A lone tryptophan sits on a helix of the target, a bacterial XRE family transcriptional regulator. With neighbouring isoleucines and a leucine, it forms a greasy patch rimmed by charged side chains. Our binder is a 126-residue nanobody.

Target sequence: MSVSYKKLWIHLIEKNMKRTDLIKLTGITSNTLANMGKDEYISMKNLERICKAMNLTPSDILEFVED

Starting nanobody: QVQLVESGGGSVQAGGSLRLSCAASGNTRNIRIMGWFRQAPGKEREGVAALETRSGSTYYADSVKGRFTVSLDNAKNTVYLQMNSLKPEDTALYYCAAFAMFAADDSDDEDWDFYWGQGTQVTVSA

The predicted pose of the binder on its target:
């Protein structure tokens, strides 16, 4: 079982939101975002930050995928 | 740099079908998402269908599920959108887009990129 953040990337494309804009808006670190780009897990706190800042639910951001 | 060229748009009556193509050229190795976005007059741009290039996993907006199919020909670096059972509300300018993410680093430079085609018009008459 692993995680995909493709839904988040699609939202960023829709909004033309760059890496720096996302960091500023959400307060997540560059290292957290790099880990997400590698399809790695993030803390629930960081998930909350993204959800609140972007007015999204967790299901709008991630999905779990089978290996 | 990546260049995206769309084709296949046009006019069709409701219930009809169209197939869009988007060819990518240039430095395509870091593209993580390829897909289709659309914008109708007076509306915000919305994602229609996309796929993650590494896994082949697909995304569809709820409004197009069951009617549209996105696919990728890796040999040609070409993404397709098969649009069936078209409705007047599908009328929009359709853009191909690609999301490129470079190798991870901790710098605060902006090293991911969005690439957009020029758009191809799809018009569905009642």
């Amino acid at each position: 079982m692993s995680v995909s953040y493709k839904k988040l990337w699609i939202h960023l494309i829709e909004k033309n939101m760059k890496r720096t804009d996302l960091i500023k808006l959400t307060g997540i670190t560059s290292n957290t975002l790099a880990n997400m780009g590698k399809d790695e897990y993030i803390s629930m706190k960081n998930l909350e930050r993204i959800c609140k800042a972007m007015n999204l639910t967790p299901s709008d951001i991630l999905e779990f995928v089978e290996d | 740099q990546v260049q995206l060229v769309e084709s296949g748009g046009g006019s069709v009556q409701a219930g009809g079908s169209l197939r869009l193509s988007c060819a990518a050229s240039g430095n395509t190795r870091n593209i993580r998402i390829m897909g289709w976005f659309r914008q109708a007059p007076g509306k915000e741009r919305e994602g229609v269908a996309a796929l993650e290039t590494r896994s082949g996993s697909t995304y569809y907006a709820d409004s197009v599920k069951g009617r549209f199919t996105v696919s990728l020909d890796n040999a040609k670096n070409t993404v397709y959108l098969q649009m069936n059972s078209l409705k007047p509300e599908d009328t929009a300018l359709y853009y191909c887009a690609a999301f490129a993410m470079f190798a991870a680093d901790d710098s605060d430079d902006e090293d991911w990129d969005f690439y957009w085609g020029q758009g191809t018009q799809v018009t569905v008459s009642a």

Numbering runs sequentially along each chain, with no antibody scheme. All structures and binding effects here, however plausible, are computed rather than measured.

At the start, that tryptophan, target W9, meets binder I33 from CDR1 and F99, M101 and W112 from CDR3. Binder F37, F114 and W116 gather on target I13, while CDR2 lies by target K6 and I10. Each round alters the best design so far, the parent.

## Round 1

Is binding gained or reduced with E52I/F99M?

Prediction: Gained, and this becomes the parent. In CDR2, E52 sits near target D39, a like charge; isoleucine removes that likely repulsion and rests against target K6. In CDR3, methionine keeps phenylalanine's contacts with target W9 and I13. Elsewhere, the binder lets go of target G37 but adds bonds to target K6, N16 and K18. Neither substitution can take the credit alone.

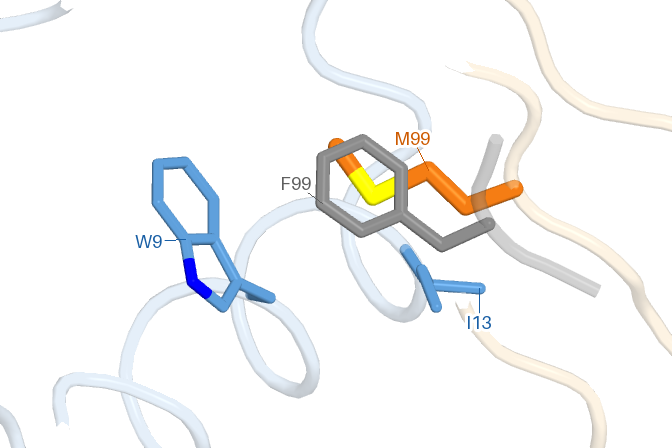
F99M beside target W9 and I13, with the old side chain gray, the new one orange and target residues blue. In every panel, a dashed line is a polar contact in that particular model; the text goes by what most predictions agree on, which may be fewer bonds.

## Round 2

If we make M99I/E110P/D113Y, do we lose affinity?

Prediction: Yes, affinity falls sharply, and no reliable pose emerges. Tyrosine cannot keep binder D113's salt bridge to target K18, and proline may distort CDR3 where the E110 backbone bonds to target R19.

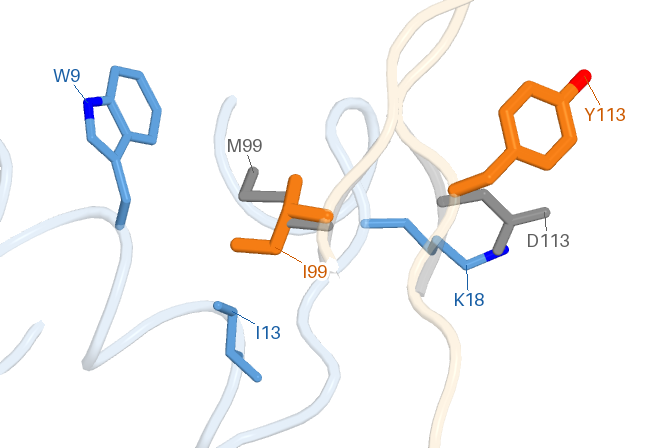
M99I and D113Y laid onto the parent's pose, near target W9, I13 and K18.

## Round 3

How should I52F/D113R/F114E rank against the parent in binding?

Prediction: Far below it, with no dependable placement. Binder F114 normally lies against target L12, I13 and N16 through K18, where glutamate would probably bury a charge. Arginine at binder 113 would also face the positive target K18.

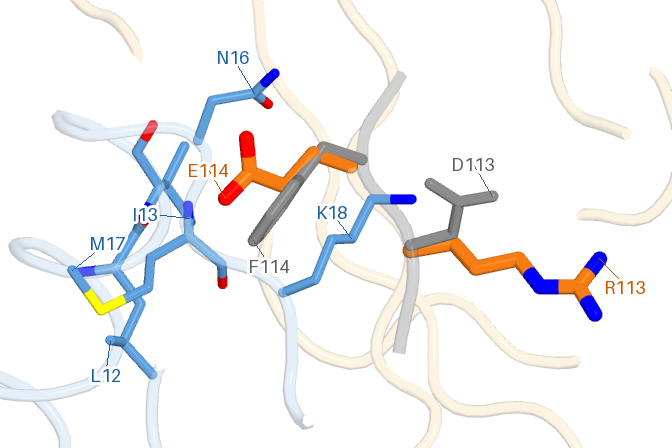
F114E and D113R laid onto the parent's pose, by target L12, I13, N16, M17 and K18.

## Round 4

For R32N/M99L/D105F, which way does binding move, if at all?

Prediction: Steeply downward. Binder position 32 has no lasting contact either way. F105 gives CDR3 new contacts with target R19, L33 and A34, but binder L99 loses target W9, and the bonds from binder D113 and W116 to target K18 and N16 disappear. The added packing may come at the expense of the loop's existing fit.

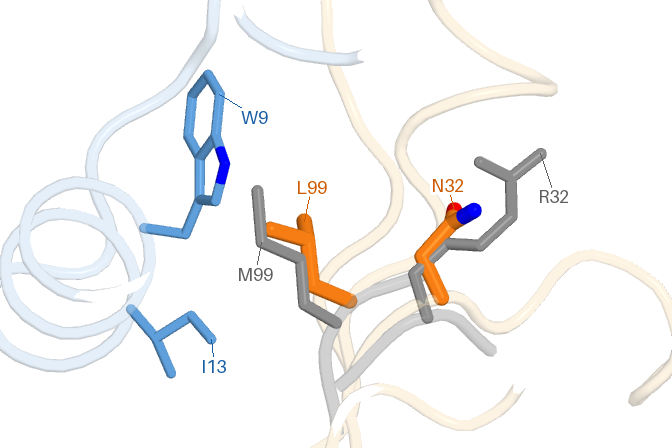
M99L and R32N, with target W9 and I13.

## Round 5

What is your verdict on S57M/D108L: a help to binding, a hindrance, or neither?

Prediction: A major hindrance. Binder S57 hydrogen-bonds to target K6, whereas methionine only grazes target S4 and K6. In CDR3, L108 loses aspartate's faint contact with target A34 and K38, and M99 slips off target W9. Neither greasy replacement seems to find a surface to cover.

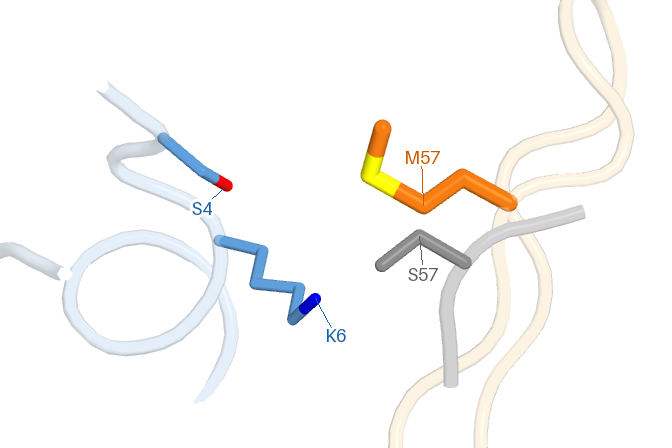
S57M beside target S4 and K6.

## Round 6

Is D109Y/W112H/F114Y an improvement on the parent's binding?

Prediction: No, it is a long step backward, leaving the pose uncertain. Binder W112 spans target W9, L12, K18, R19, L22 and L33, a hollow that the smaller, more polar histidine probably cannot fill. Binder D109's salt bridge to target R19 is also forfeited.

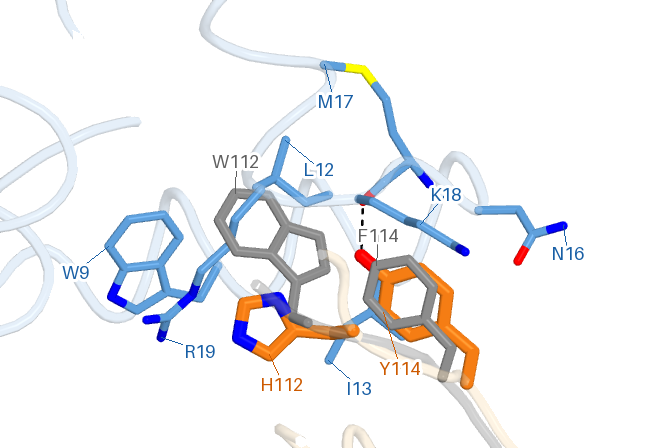
F114Y and W112H among target W9, L12, I13 and N16 through R19.

## Round 7

Is binding gained or reduced with S57N/M101L?

Prediction: Reduced. Asparagine, though polar, does not keep binder S57's hydrogen bond to target K6, and leucine does not keep binder M101's contact with target W9. Similar chemistry may not be enough when the shape changes.

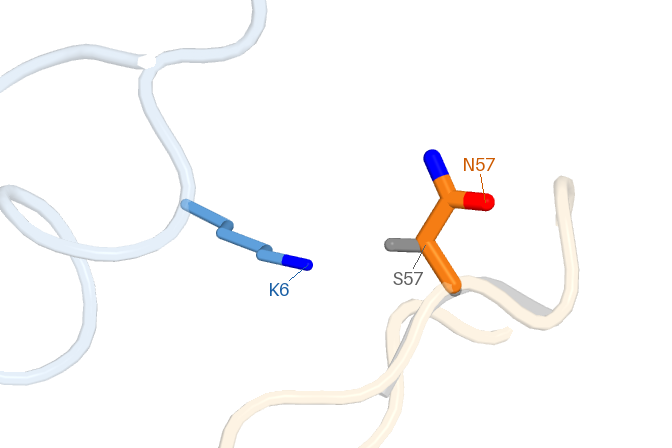
S57N beside target K6.

## Round 8

If we make Y59P/M99I/D111T, do we lose affinity?

Prediction: Yes, a great deal, and the complex cannot be placed with confidence. Proline removes the CDR2 ring that covers target I10 and may disturb the backbone. The other substitutions put branched side chains where the parent touches target W9, I13 and R19, so the blame may be shared.

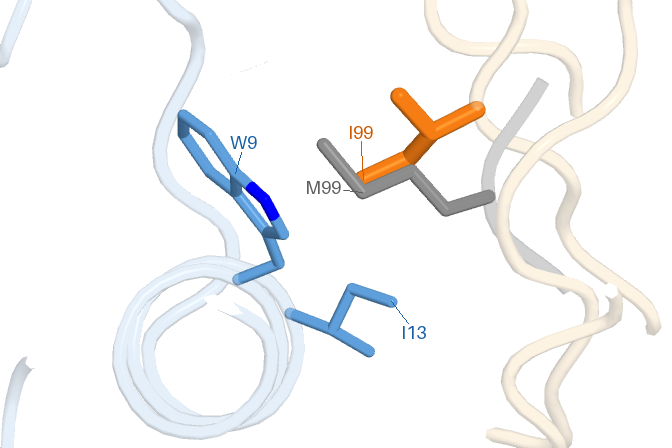
M99I beside target W9 and I13.

## Round 9

Where should T58E/S110's counterpart, the T58E/E110S variant, rank against the parent in binding?

Prediction: Above it, and both substitutions are carried forward. Each position keeps its backbone hydrogen bond, binder 58 to target K6 and binder 110 to target R19. The visible gain is next door: binder D111 now leans on target K18 and hydrogen-bonds to target T20 and the R19 backbone. CDR3 may be settling better, although its F114 loses target L12.

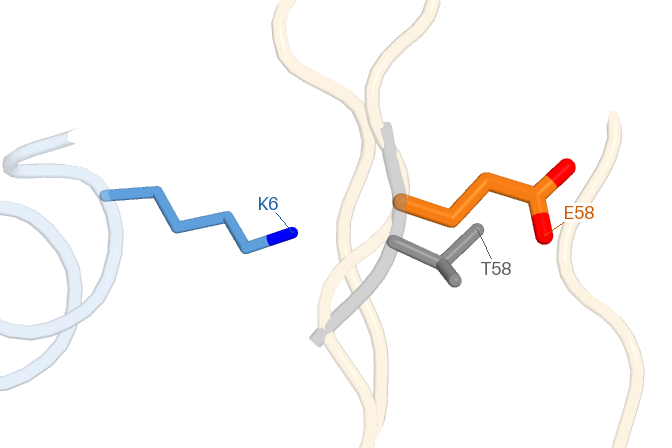
T58E beside target K6.

## Round 10

For A97R/D111Y/F114Y, what is the direction of any change in binding?

Prediction: Far downward, without a trustworthy pose. Tyrosine probably disrupts the hydrogen bonds that binder D111 has just acquired. At the base of CDR3, arginine brings bulk and charge where alanine merely brushes the hydrophobic target I13.

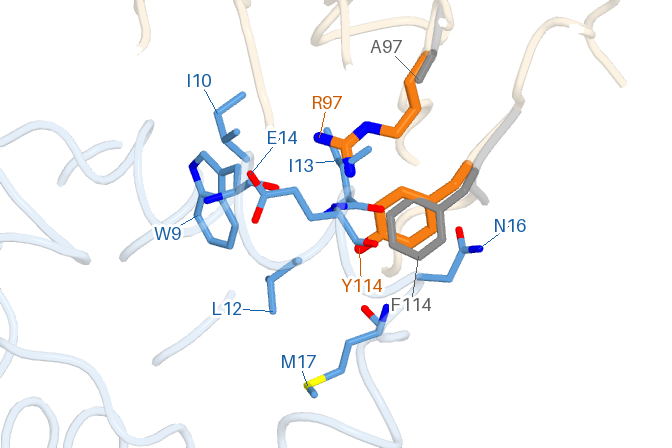
F114Y and A97R laid onto the parent's pose, near target residues including W9, I13, N16 and M17.

## Round 11

Would you call D108L/S110E/W112K a help, a hindrance, or neither for binding?

Prediction: A severe hindrance, with no convincing arrangement of the pair. Lysine is probably a poor replacement for the broad ring of binder W112, and it brings positive charge toward target K18 and R19. Binder positions 108 and 110, whose backbones bond to that arginine, change too.

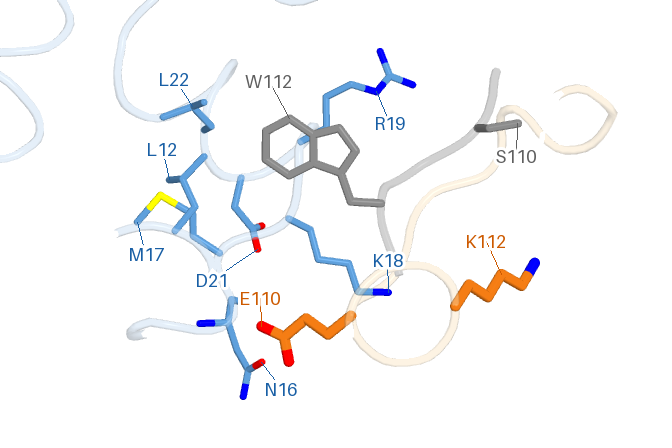
W112K and S110E laid onto the parent's pose, near target residues including L12, K18, R19 and L22.

## Round 12

Does M99I/D108F improve on the parent's binding?

Prediction: No, it is a step backward. Like leucine earlier, isoleucine at binder 99 reaches target I13 but not W9. Binder F108 loses the backbone bond to target R19 and finds no steady partner. Binder I33 also parts from target W9, suggesting a looser fit around the tryptophan.

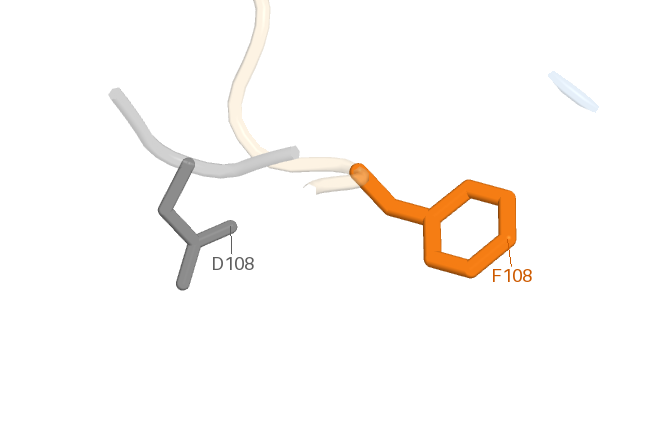
D108F, with the parent laid onto the new pose and no target residue near enough to draw.

## Round 13

Is binding gained or reduced with S57W/M99D/A103Y?

Prediction: Greatly reduced, and the pose is unresolved. Aspartate at binder 99 would press a charge against target W9 and I13, while tryptophan may crowd the spot where binder S57 bonds to target K6. Binder A103 has no stable contact to lose.

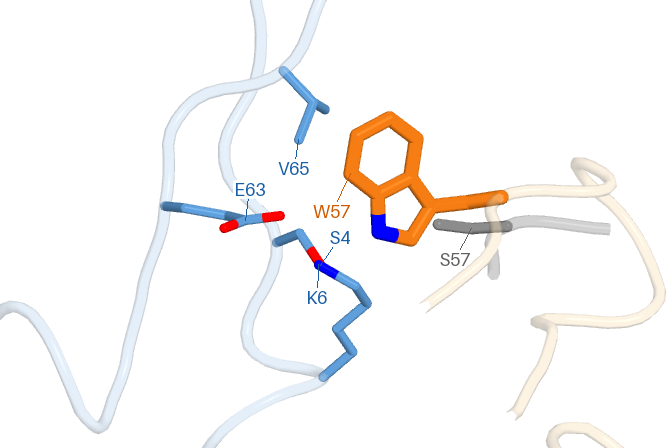
S57W with target S4, K6, E63 and V65.

## Round 14

If we make Y59F/D113S/F114M, do we lose affinity?

Prediction: Yes, heavily, and no credible pose remains. Binder 59, on target K7 and I10, loses only a hydroxyl, and binder D113 by now just skims target K18. Losing binder F114's flat ring against target I13 and N16 through K18 is a plausible cause, but it is not tested alone.

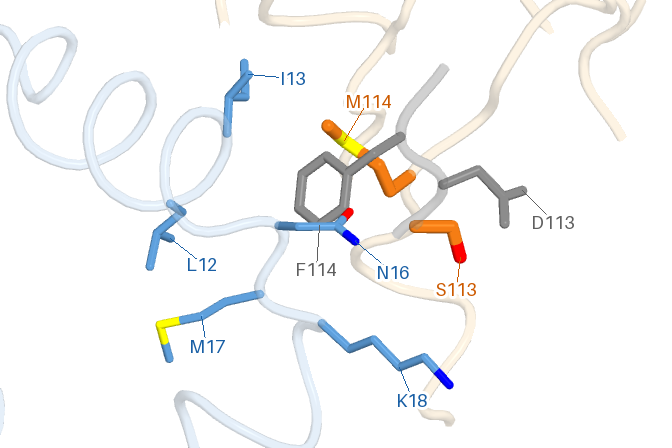
F114M and D113S by target L12, I13, N16, M17 and K18.

## Round 15

How should I33M/D108L rank against the parent in binding?

Prediction: Far below it. In CDR1, methionine keeps target W9 and I13 and adds I10. However, binder L108 loses the backbone bond to target R19, binder F114 leaves target M17 and K18, and binder W116 loses its bond to target N16. These scattered losses seem to outweigh the local gain.

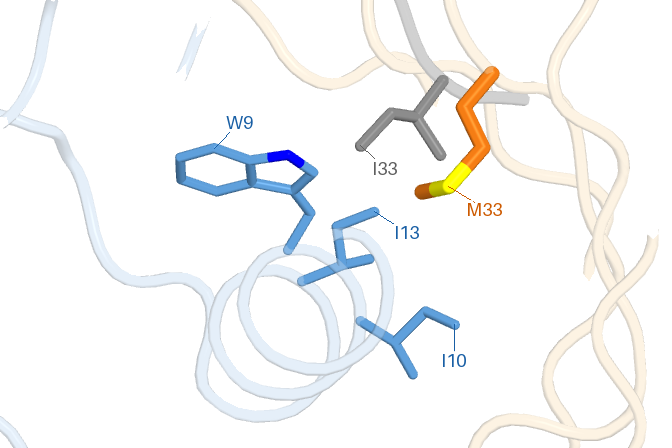
I33M beside target W9, I10 and I13.

## Round 16

For D111N/F114Y, which way does binding shift, if at all?

Prediction: Sharply downward. Asparagine is nearly aspartate's size, yet binder N111 holds none of the contacts with target K18, R19 and T20, which hints that the charge matters. Binder Y114 adds a hydrogen bond to the target M17 backbone, but both it and binder W112 lose target K18.

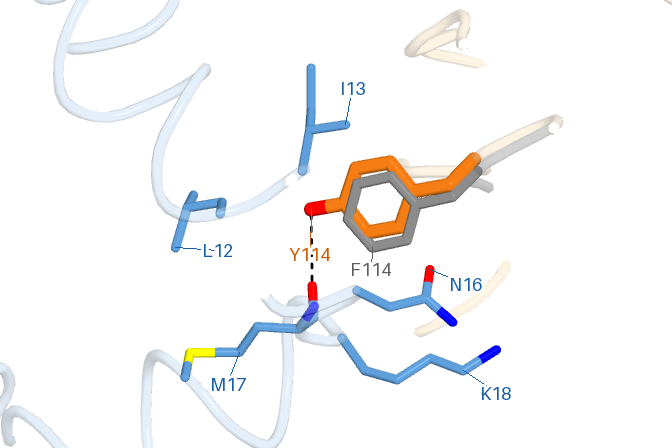
F114Y among target L12, I13, N16, M17 and K18.

## Round 17

Your verdict on S110E/D113Q: does it help binding, hinder it, or neither?

Prediction: It hinders badly, leaving no reliable pose. Glutamate at binder 110 bonds to target R19 through its backbone in an earlier parent, and binder D113 hardly reaches target K18. The contacts do not explain so large a drop.

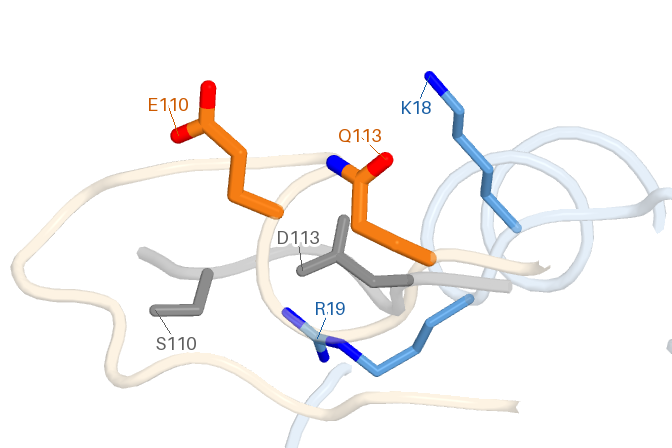
S110E and D113Q near target K18 and R19.

## Round 18

Is S57E/M101Y/D108Q an improvement on the parent's binding?

Prediction: Yes, an improvement, and all three are kept. Where serine offers a hydrogen bond to target K6, binder E57 lies along that lysine, forms a salt bridge with it and hydrogen-bonds to target S4. This plausibly outweighs the nearby like charges of target D39 and E63. Binder 101 has no steady contact before or after, and binder Q108 trades the backbone bond to target R19 for a glancing touch. The contacts point to E57, though no variant isolates it.

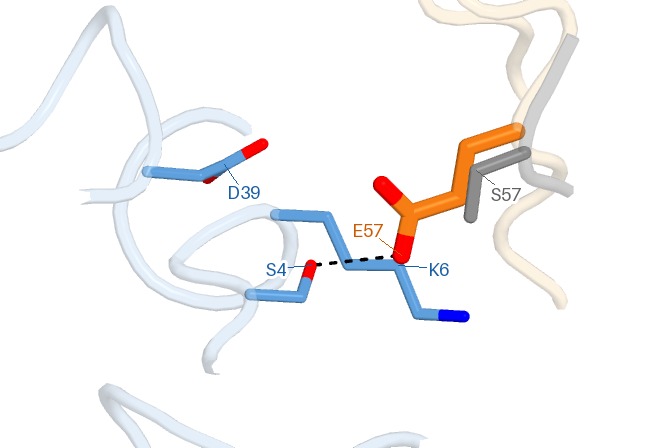
S57E with target S4, K6 and D39.

## What the target wants

The best design comes from round 18 and is predicted to bind far better than the start, with a moderately confident interface. It carries E52I/S57E/T58E/F99M/M101Y/D108Q/E110S.

Final nanobody: QVQLVESGGGSVQAGGSLRLSCAASGNTRNIRIMGWFRQAPGKEREGVAALITRSGEEYYADSVKGRFTVSLDNAKNTVYLQMNSLKPEDTALYYCAAMAYFAADDSQDSDWDFYWGQGTQVTVSA

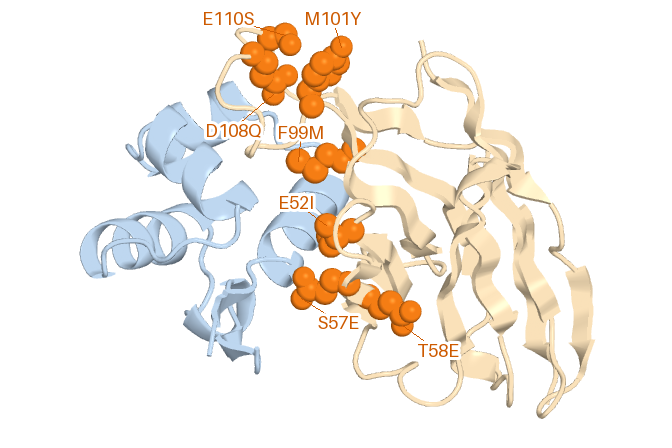
The whole final complex, with the target pale blue, the binder pale orange and side chains that differ from the start as orange spheres.

Because substitutions always arrive together, preferences at single positions are inferences. The predictions favor a hydrophobic cover over target W9, I10 and I13, supplied by binder I33, F37, Y59, M99, F102 and W116. They favor tryptophan at binder 112, against target L12, L22 and L33, and phenylalanine at binder 114, against target I13 and N16 through K18. Every variant that replaces either ring fares far worse.

At the rim, the predictions favor acidic side chains facing the target's basic ones: binder E57 at target K6, binder D113 at target K18, and binder D111 along target K18, R19 and T20. Serine suits binder 110, and an uncharged side chain appears to suit binder 52.

They disfavor new charges on the greasy patch, leucine or isoleucine in place of binder M99, hydrophobic residues at binder 57 or 108, and proline at binder 59 or 110. Above all, the predictions favor new contacts that leave CDR3's hold on target N16 through T20 largely intact.